Engineer: What is the target, and where does the antibody sit on it?

Analyst: It is a DUF7662 domain-containing protein from Cytobacillus. The modelled site spans helical segments and a neighbouring strand, mixing hydrophobic and acidic side chains. Every structure and outcome here is a prediction, with no binding measured.

Engineer: The target sequence is: MSNRNSKYEPLQNFLKFQKTKSIKMTFFEVEDILGFTLPKSAYEHEAWWDKSDSHTQSFAWKNAHFIAKPNLKEKKVEFVKHIED

The starting Fv, numbered sequentially along each chain, is: VH: DVQLQESGPSLVKPSQTLSLTCSVTGDSLDDQVWSWIRKFPGNRLEYMGYVYGEGDALYNPSLKSRISITRDTSKNQYYLDLNSVTTEDTATYYCANIRKSYWGQGTLVTVSA VL: DIVLTQSPATLSVTPGNSVSLSCRASQSLQLFVHWYQQKSHESPRLLIKYYIQLESGIPSRFSGSGSGTDFTLSINSVETEDFGMYFCQQPRPEQLTFGGGTKLEIK

A model of the two together, with the target as the first chain:
């Protein structure tokens, strides 16, 4: 039982269908999938994108078995398939 | 409800400038992307460009030399100017907010002598 | 530049039958494809975004599939209101591109 229903679920659903080992996305593309703008902390802090269970958004990529690798300077994130569940 | 409505001439002569207005009600122009798209006879769609941010614009490269997209936030309107039109610019013109999937009804503009 | 090639150009179908519409990209789009419907005298209507996400209010008989350069819009049991043009679209900034379209018409 891993799901927390959240406003980030559209990103989780998108990532679940990703079949390649990685996908690079702009923050704009992430926002478009979500239907709302990312918070300021997503643009300013790499920690927003980490795997912490205290970050509700992290379940979107964690439950789809991805690790997020942000590049704040370019306003991009790479989601990389996690080899182990 | 958000509504987008195109307005402007339905007939423009070759070499003139086609000028259209999109009036937006129910949402602010601020912090959003506002687009112009056209549909040619034969049903082909072309993305013309958009205005965003503080009035910055990005244009389809095939049109860049003759297109301008601007906005007036006090009127909640944005505009298309297409210079030096030819009969090949005959199309139905749509204003749209693609990100929110809002579209105007479209307006047919015929370019004819 | 990315070119989207849709096939067939025209697809004639008897209501109740199922169809598939093809969109091929000149470069990989990964999962970044939208599908639009446009009926006569109407504005385009978004059906599916990001190749698989069915928009609210769109019937479940519509579905998307594919990846990379090859994408498919499927309509299970076509209804009479489904006639019209169908466009794929790649939404990347600076190169927003529509395919040439497929006309779905009654057989």
């Amino acid at each position: 039982m891993s799901n927390r229903n959240s406003k980030y679920e559209p990103l989780q659903n998108f990532l679940k269908f990703q079949k390649t080992k990685s996908i690079k996305m702009t923050f704009f593309e992430v926002e478009d999938i979500l239907g709302f703008t990312l918070p300021k902390s997503a643009y300013e802090h790499e920690a927003w994108w980490d795997k912490s269970d205290s970050h509700t958004q992290s379940f979107a990529w964690k439950n789809a078995h991805f690790i997020a690798k942000p590049n704040l300077k370019e306003k991009k994130v790479e989601f990389v398939k996690h080899i182990e569940d | 409800d958000v509504q987008l409505q195109e307005s402007g001439p339905s007939l423009v002569k070759p070499s003139q400038t086609l000028s259209l207005t999109c009036s937006v009600t129910g949402d602010s122009l601020d912090d959003q992307v506002w687009s112009w798209i056209r549909k040619f006879p034969g049903n082909r769609l072309e993305y013309m460009g958009y205005v965003y941010g503080e009035g910055d614009a990005l244009y389809n490269p095939s049109l860049k030399s003759r297109i301008s997209i601007t906005r007036d936030t006090s009127k909640n309107q944005y505009y298309l100017d297409l210079n030096s039109v030819t009969t090949e610019d005959t199309a139905t013109y749509y204003c749209a907010n693609i990100r929110k999937s809002y579209w105007g009804q479209g307006t047919l503009v015929t370019v004819s002598a | 530049d990315i070119v989207l090639t849709q096939s067939p150009a025209t697809l004639s179908v008897t209501p109740g039958n199922s169809v598939s519409l093809s969109c091929r990209a000149s470069q990989s789009l990964q999962l970044f494809v939208h599908w639009y419907q446009q009926k006569s005298h109407e504005s385009p209507r978004l059906l599916i975004k990001y190749y698989i996400q069915l928009e609210s209010g769109i019937p479940s008989r519509f579905s998307g599939s594919g990846s990379g350069t090859d994408f498919t819009l499927s309509i299970n049991s076509v209804e009479t209101e489904d006639f019209g043009m169908y466009f794929c679209q790649q939404p990347r900034p600076e190169q927003l591109t529509f395919g040439g379209g497929t006309k779905l018409e009654i057989k």

What holds them together?

Analyst: Mostly light-chain residues: Leu31, Phe32, Tyr50 and Ile52 cover a hydrophobic patch including target Phe14, Phe17, Met25 and Ile33. Heavy-chain Arg99 lies against target Phe28 and Asp32.

Engineer: What does light-chain Gln30Glu do?

Analyst: It ranks better and becomes the template, the design that later replacements build on. This CDR-L1 residue stays against target Ile23, trading a hydrogen bond to the target's Ser22 backbone for one from its own backbone to target Gln18. That swap doesn't clearly explain the gain.

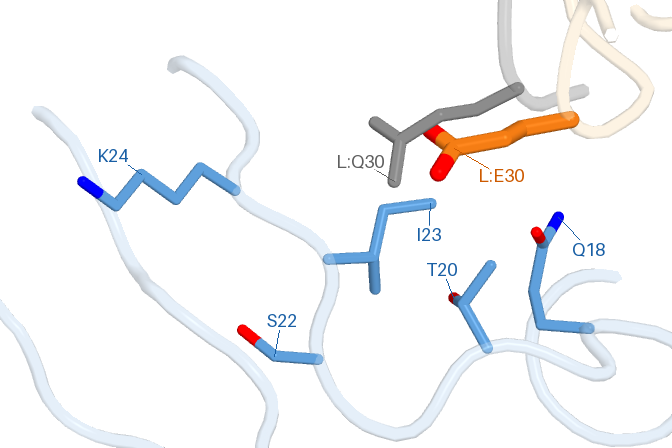
Light-chain Gln30Glu near target Gln18, Ser22 and Ile23, with the old side chain gray, the new one orange and target residues blue. These views use one predicted model apiece and draw its polar contacts as dashes; the description keeps to bonds found in a majority of the models.

Engineer: And light-chain Tyr50Phe with Arg92Ser?

Analyst: That mutant ranks far worse, with no reliable placement. Tyr50 in CDR-L2 hydrogen-bonds to target Asp32, while Arg92 in CDR-L3 bonds to the target's Lys24 backbone and forms a salt bridge with its Glu29. Losing the hydroxyl, the charge or both could be responsible.

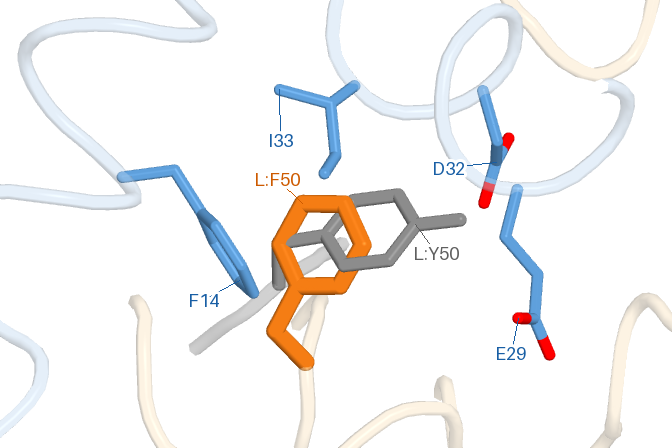
Light-chain Tyr50Phe beside target Phe14, Asp32 and Ile33.

Engineer: What about heavy-chain Tyr52Arg?

Analyst: It is predicted to be very harmful, leaving the binding position uncertain. This CDR-H2 tyrosine has no consistent target contact, so no lost interaction accounts for the result.

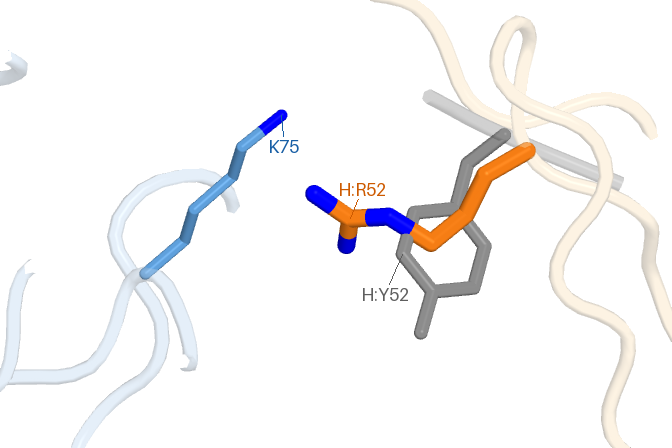
Heavy-chain Tyr52Arg, overlaid on the template's pose, near target Lys75.

Engineer: How do light-chain Pro91Leu and Leu96Tyr fare?

Analyst: The pair is predicted to bind more tightly, and both enter the template. Neither original CDR-L3 residue holds the target steadily. Now Leu91 grazes target Glu29 and Asp32, and Tyr96 hydrogen-bonds to that aspartate. The antibody shifts, bringing light-chain Gln53 against target Phe17, while light-chain Tyr50 loses its packing and side-chain bond with target Asp32. The new hydroxyl plausibly helps, but neither replacement is isolated.

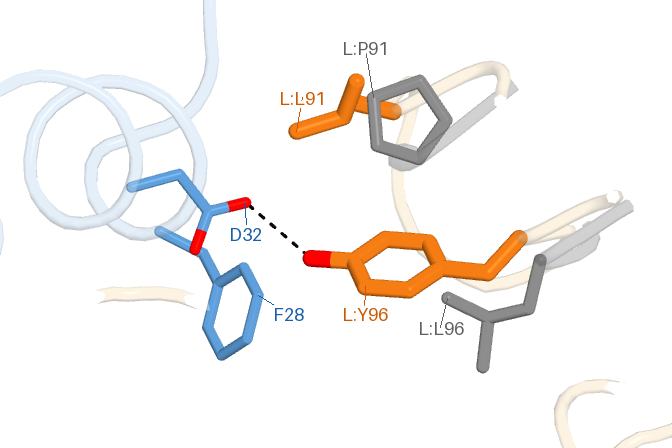
Light-chain Pro91Leu and Leu96Tyr near target Phe28 and Asp32, with the old binder overlaid on the new pose.

Engineer: Take heavy-chain Arg99Ile with light-chain Leu31Tyr.

Analyst: These are expected to reduce affinity sharply, and no dependable pose emerges. Arg99 in CDR-H3 forms salt bridges with target Glu31 and Asp32 and bonds to the target's Phe28 backbone, none of which an isoleucine side chain can do. Tyrosine might also crowd Leu31's place against target Phe14 and Gln18.

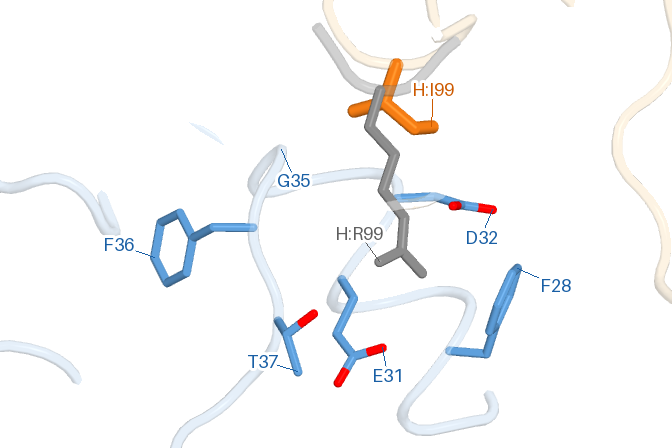
Heavy-chain Arg99Ile, overlaid on the template's pose, near target Phe28, Glu31 and Asp32.

Engineer: What happens with light-chain Tyr50Leu and Tyr96Ile?

Analyst: They rank far worse, without a convincing complex. In the template, Tyr50 rests on target Phe14 and Ile33 and bonds to the target backbone at Asp32 and Ile33. Both new side chains are hydrophobic but cannot hydrogen-bond, so Tyr96's link to target Asp32 is also forfeited.

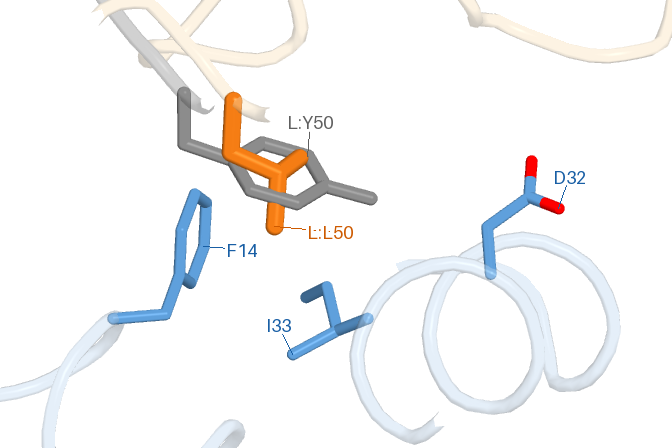
Light-chain Tyr50Leu beside target Phe14, Asp32 and Ile33.

Engineer: And light-chain Tyr50Ser with Tyr96Leu?

Analyst: Much weaker binding is predicted, again with uncertain placement. Serine keeps a hydroxyl but probably lacks tyrosine's reach and packing surface. Leucine simultaneously removes the hydroxyl facing target Asp32, so the causes stay entangled.

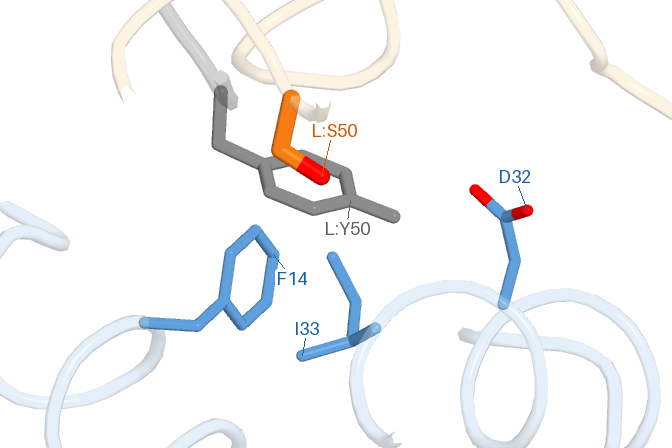
Light-chain Tyr50Ser beside target Phe14, Asp32 and Ile33.

Engineer: Consider heavy-chain Tyr50Leu with light-chain Tyr96Met.

Analyst: The combination is predicted to be very harmful and yields no trustworthy pose. This other Tyr50, in CDR-H2, lies against target Phe28, where a ring may fit better than leucine. Methionine is also a poor hydrogen-bond partner for target Asp32.

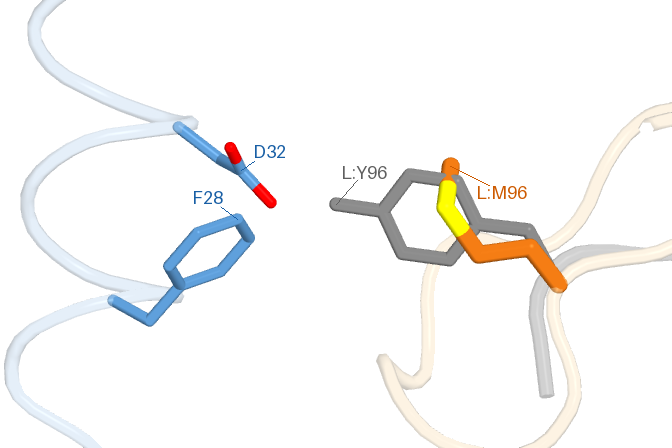
Light-chain Tyr96Met, overlaid on the template's pose, near target Phe28 and Asp32.

Engineer: What of heavy-chain Gln32Asn with light-chain Pro93Asp?

Analyst: They are expected to enhance affinity, and the template takes both. Gln32 in CDR-H1 has no lasting contact, whereas the shorter asparagine hydrogen-bonds to the backbone of target Gly35. Position 93 only brushes target Glu29 either way. The new bond is a plausible cause, though aspartate could contribute indirectly.

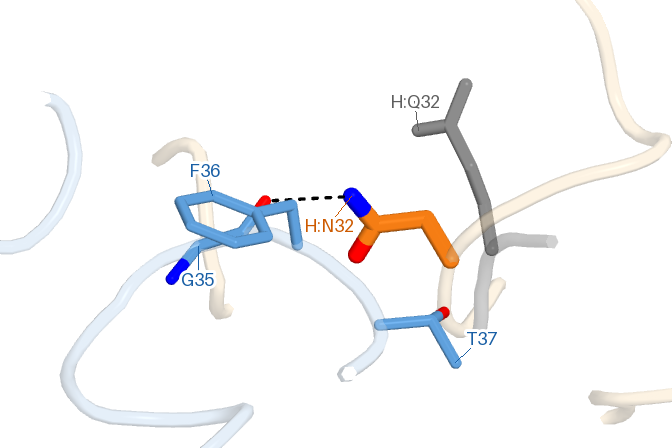
Heavy-chain Gln32Asn beside target Gly35, Phe36 and Thr37.

Engineer: How about heavy-chain Asn32Tyr with light-chain Ile52Met?

Analyst: This mutant is predicted to bind more weakly. Tyrosine loses the bond to target Gly35 and finds no stable substitute. Methionine keeps isoleucine's contact with target Phe17, but light-chain Gln53 leaves that ring, while light-chain Phe32 gains target Ile33. The losses apparently outweigh the gain.

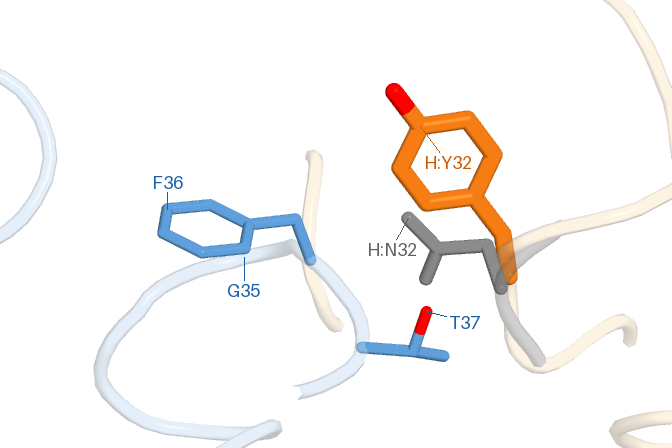
Heavy-chain Asn32Tyr beside target Gly35, Phe36 and Thr37.

Engineer: And heavy-chain Lys100Thr with light-chain Arg92Trp?

Analyst: A large drop in affinity is expected, and the pose is unresolved. Lys100 in CDR-H3 merely skims target Gly35. Arg92 is the likelier loss, since tryptophan cannot supply its salt bridge to target Glu29, though that is an inference.

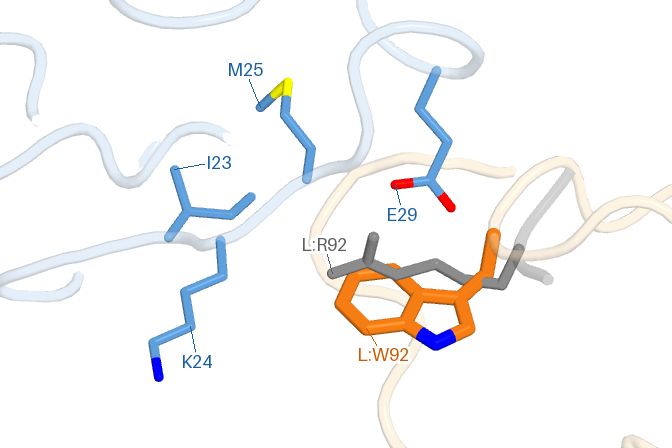
Light-chain Arg92Trp, overlaid on the template's pose, near target Lys24 and Glu29.

Engineer: What do heavy-chain Asn32Asp and Arg99Lys do?

Analyst: They rank far worse. Aspartate lacks asparagine's amide donor and only grazes target Gly35. Lysine touches target Gly35 and keeps the salt bridge to target Asp32, but loses target Glu31 and the Phe28 backbone bond. Arginine's broad guanidinium may serve more partners than lysine's amine can.

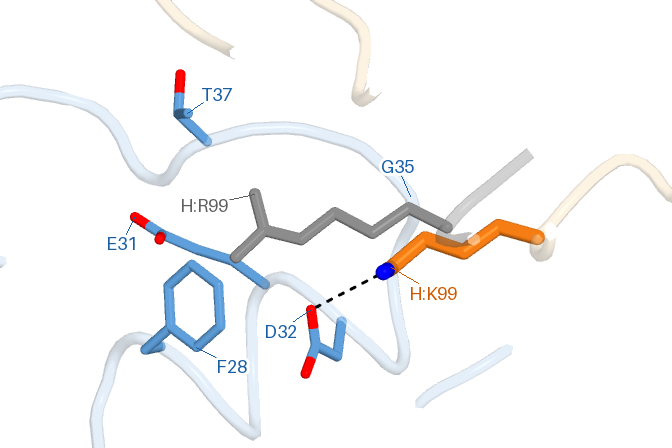
Heavy-chain Arg99Lys near target Phe28, Glu31, Asp32 and Gly35.

Engineer: Take heavy-chain Asn32Lys with Tyr50Asn.

Analyst: Binding is predicted to be much weaker, with no credible placement. Lysine may be too long to reproduce the bond to target Gly35, and a small polar asparagine offers target Phe28 little of tyrosine's surface. Either could matter.

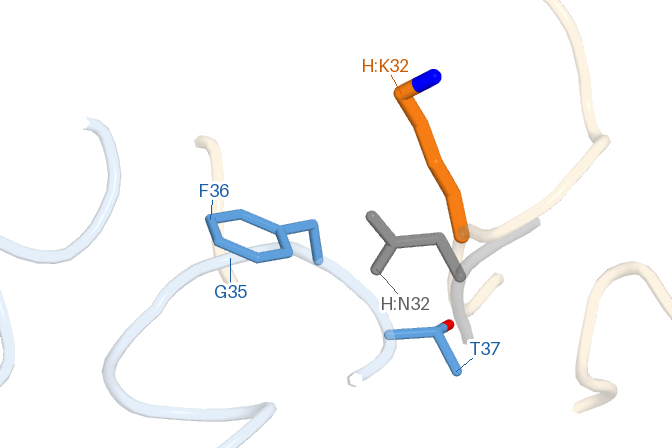
Heavy-chain Asn32Lys, overlaid on the template's pose, near target Gly35, Phe36 and Thr37.

Engineer: What about heavy-chain Gly53Asp?

Analyst: It is predicted to be harmless, ranking about level, so the template keeps glycine. That CDR-H2 glycine makes no regular contact, and aspartate just reaches target Thr37, suggesting a tolerant spot at the rim.

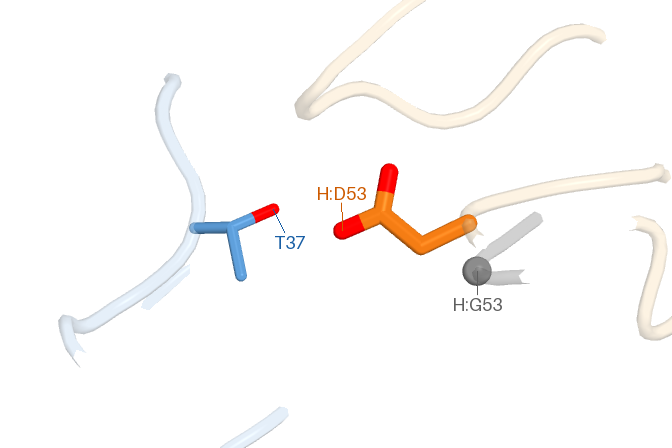
Heavy-chain Gly53Asp near target Thr37.

Engineer: And light-chain Phe32His?

Analyst: That replacement is expected to reduce affinity greatly. Phenylalanine in CDR-L1 contacts target Phe14, Met25 and Glu29, while histidine retains only Glu29. Its light-chain neighbours loosen too, Glu30 from target Ile23 and Leu31 from target Phe17 and Gln18. New contacts from light-chain Tyr50 and Leu91 around target Asp32 don't compensate. A smaller, polar ring seems ill suited to this hydrophobic patch.

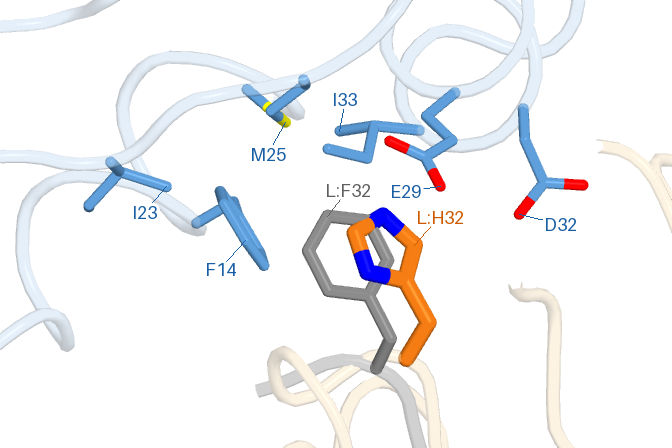
Light-chain Phe32His near target Phe14, Met25 and Glu29.

Engineer: How do light-chain Phe32Leu and Arg92Ala fare?

Analyst: They are predicted to be very harmful, and the complex cannot be placed reliably. Leucine may underfill the space by target Phe14 and Met25, while alanine has neither the charge for target Glu29 nor the reach for the target's Lys24 backbone.

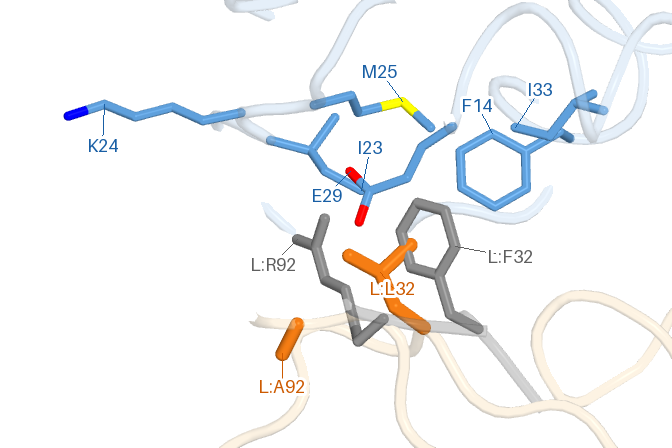
Light-chain Phe32Leu and Arg92Ala near target Phe14, Lys24, Met25 and Glu29.

Engineer: And light-chain Phe32Pro with Arg92Gln?

Analyst: The mutant ranks far worse. Proline retains only target Phe14, and neutral glutamine hardly meets target Glu29, losing the salt bridge and backbone bond. As the antibody shifts, light-chain Leu31 trades target Phe17 and Gln18 for Glu29, and light-chain Tyr50 gives up target Ile33's backbone for closer contact with Asp32. Both lost bulk and lost charge may contribute.

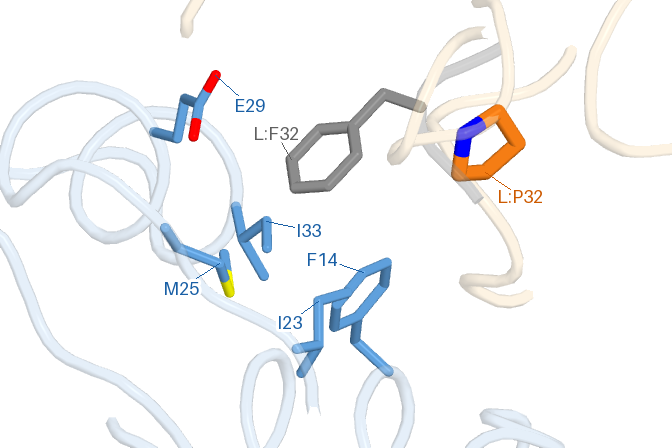
Light-chain Phe32Pro near target Phe14, Met25 and Glu29.

Engineer: Which design comes out best overall?

Analyst: The template carrying heavy-chain Gln32Asn and light-chain Gln30Glu, Pro91Leu, Pro93Asp and Leu96Tyr. It ranks far better than the start, with a confidently predicted interface.

Its sequence is: VH: DVQLQESGPSLVKPSQTLSLTCSVTGDSLDDNVWSWIRKFPGNRLEYMGYVYGEGDALYNPSLKSRISITRDTSKNQYYLDLNSVTTEDTATYYCANIRKSYWGQGTLVTVSA VL: DIVLTQSPATLSVTPGNSVSLSCRASQSLELFVHWYQQKSHESPRLLIKYYIQLESGIPSRFSGSGSGTDFTLSINSVETEDFGMYFCQQLRDEQYTFGGGTKLEIK

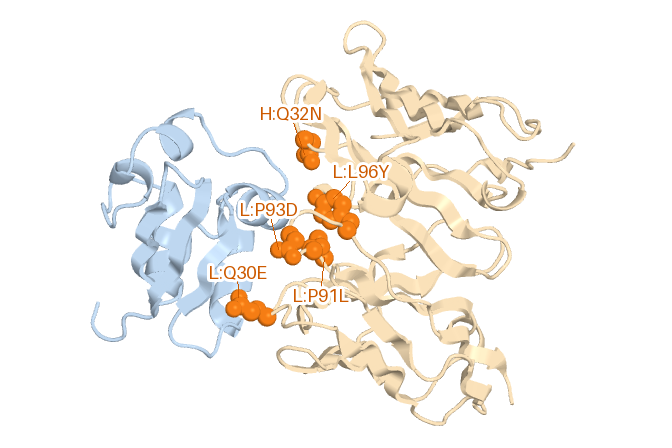
The whole final complex, with the target pale blue, the binder pale orange and side chains that differ from the start as orange spheres.

Engineer: So what does this target want from a binder?

Analyst: The predictions favor hydrophobic cover for its Phe14, Phe17, Met25 and Ile33, supplied by light-chain Leu31, Phe32, Tyr50 and Ile52, with heavy-chain Val33 and Tyr50 against target Phe28. For the target's acids they favor arginines, light-chain Arg92 at Glu29 and heavy-chain Arg99 at Glu31 and Asp32, each also bonding to target backbone. Light-chain Tyr96 offers a hydroxyl to target Asp32, heavy-chain Asn32 a short amide to target Gly35, and light-chain glutamate ranks above glutamine at position 30.

They argue against histidine at light-chain 32 and arginine at heavy-chain 52. Less certainly, because those replacements come in pairs, they also argue against giving up the interface tyrosines, heavy-chain Asn32 or either arginine, even for a chemically similar residue.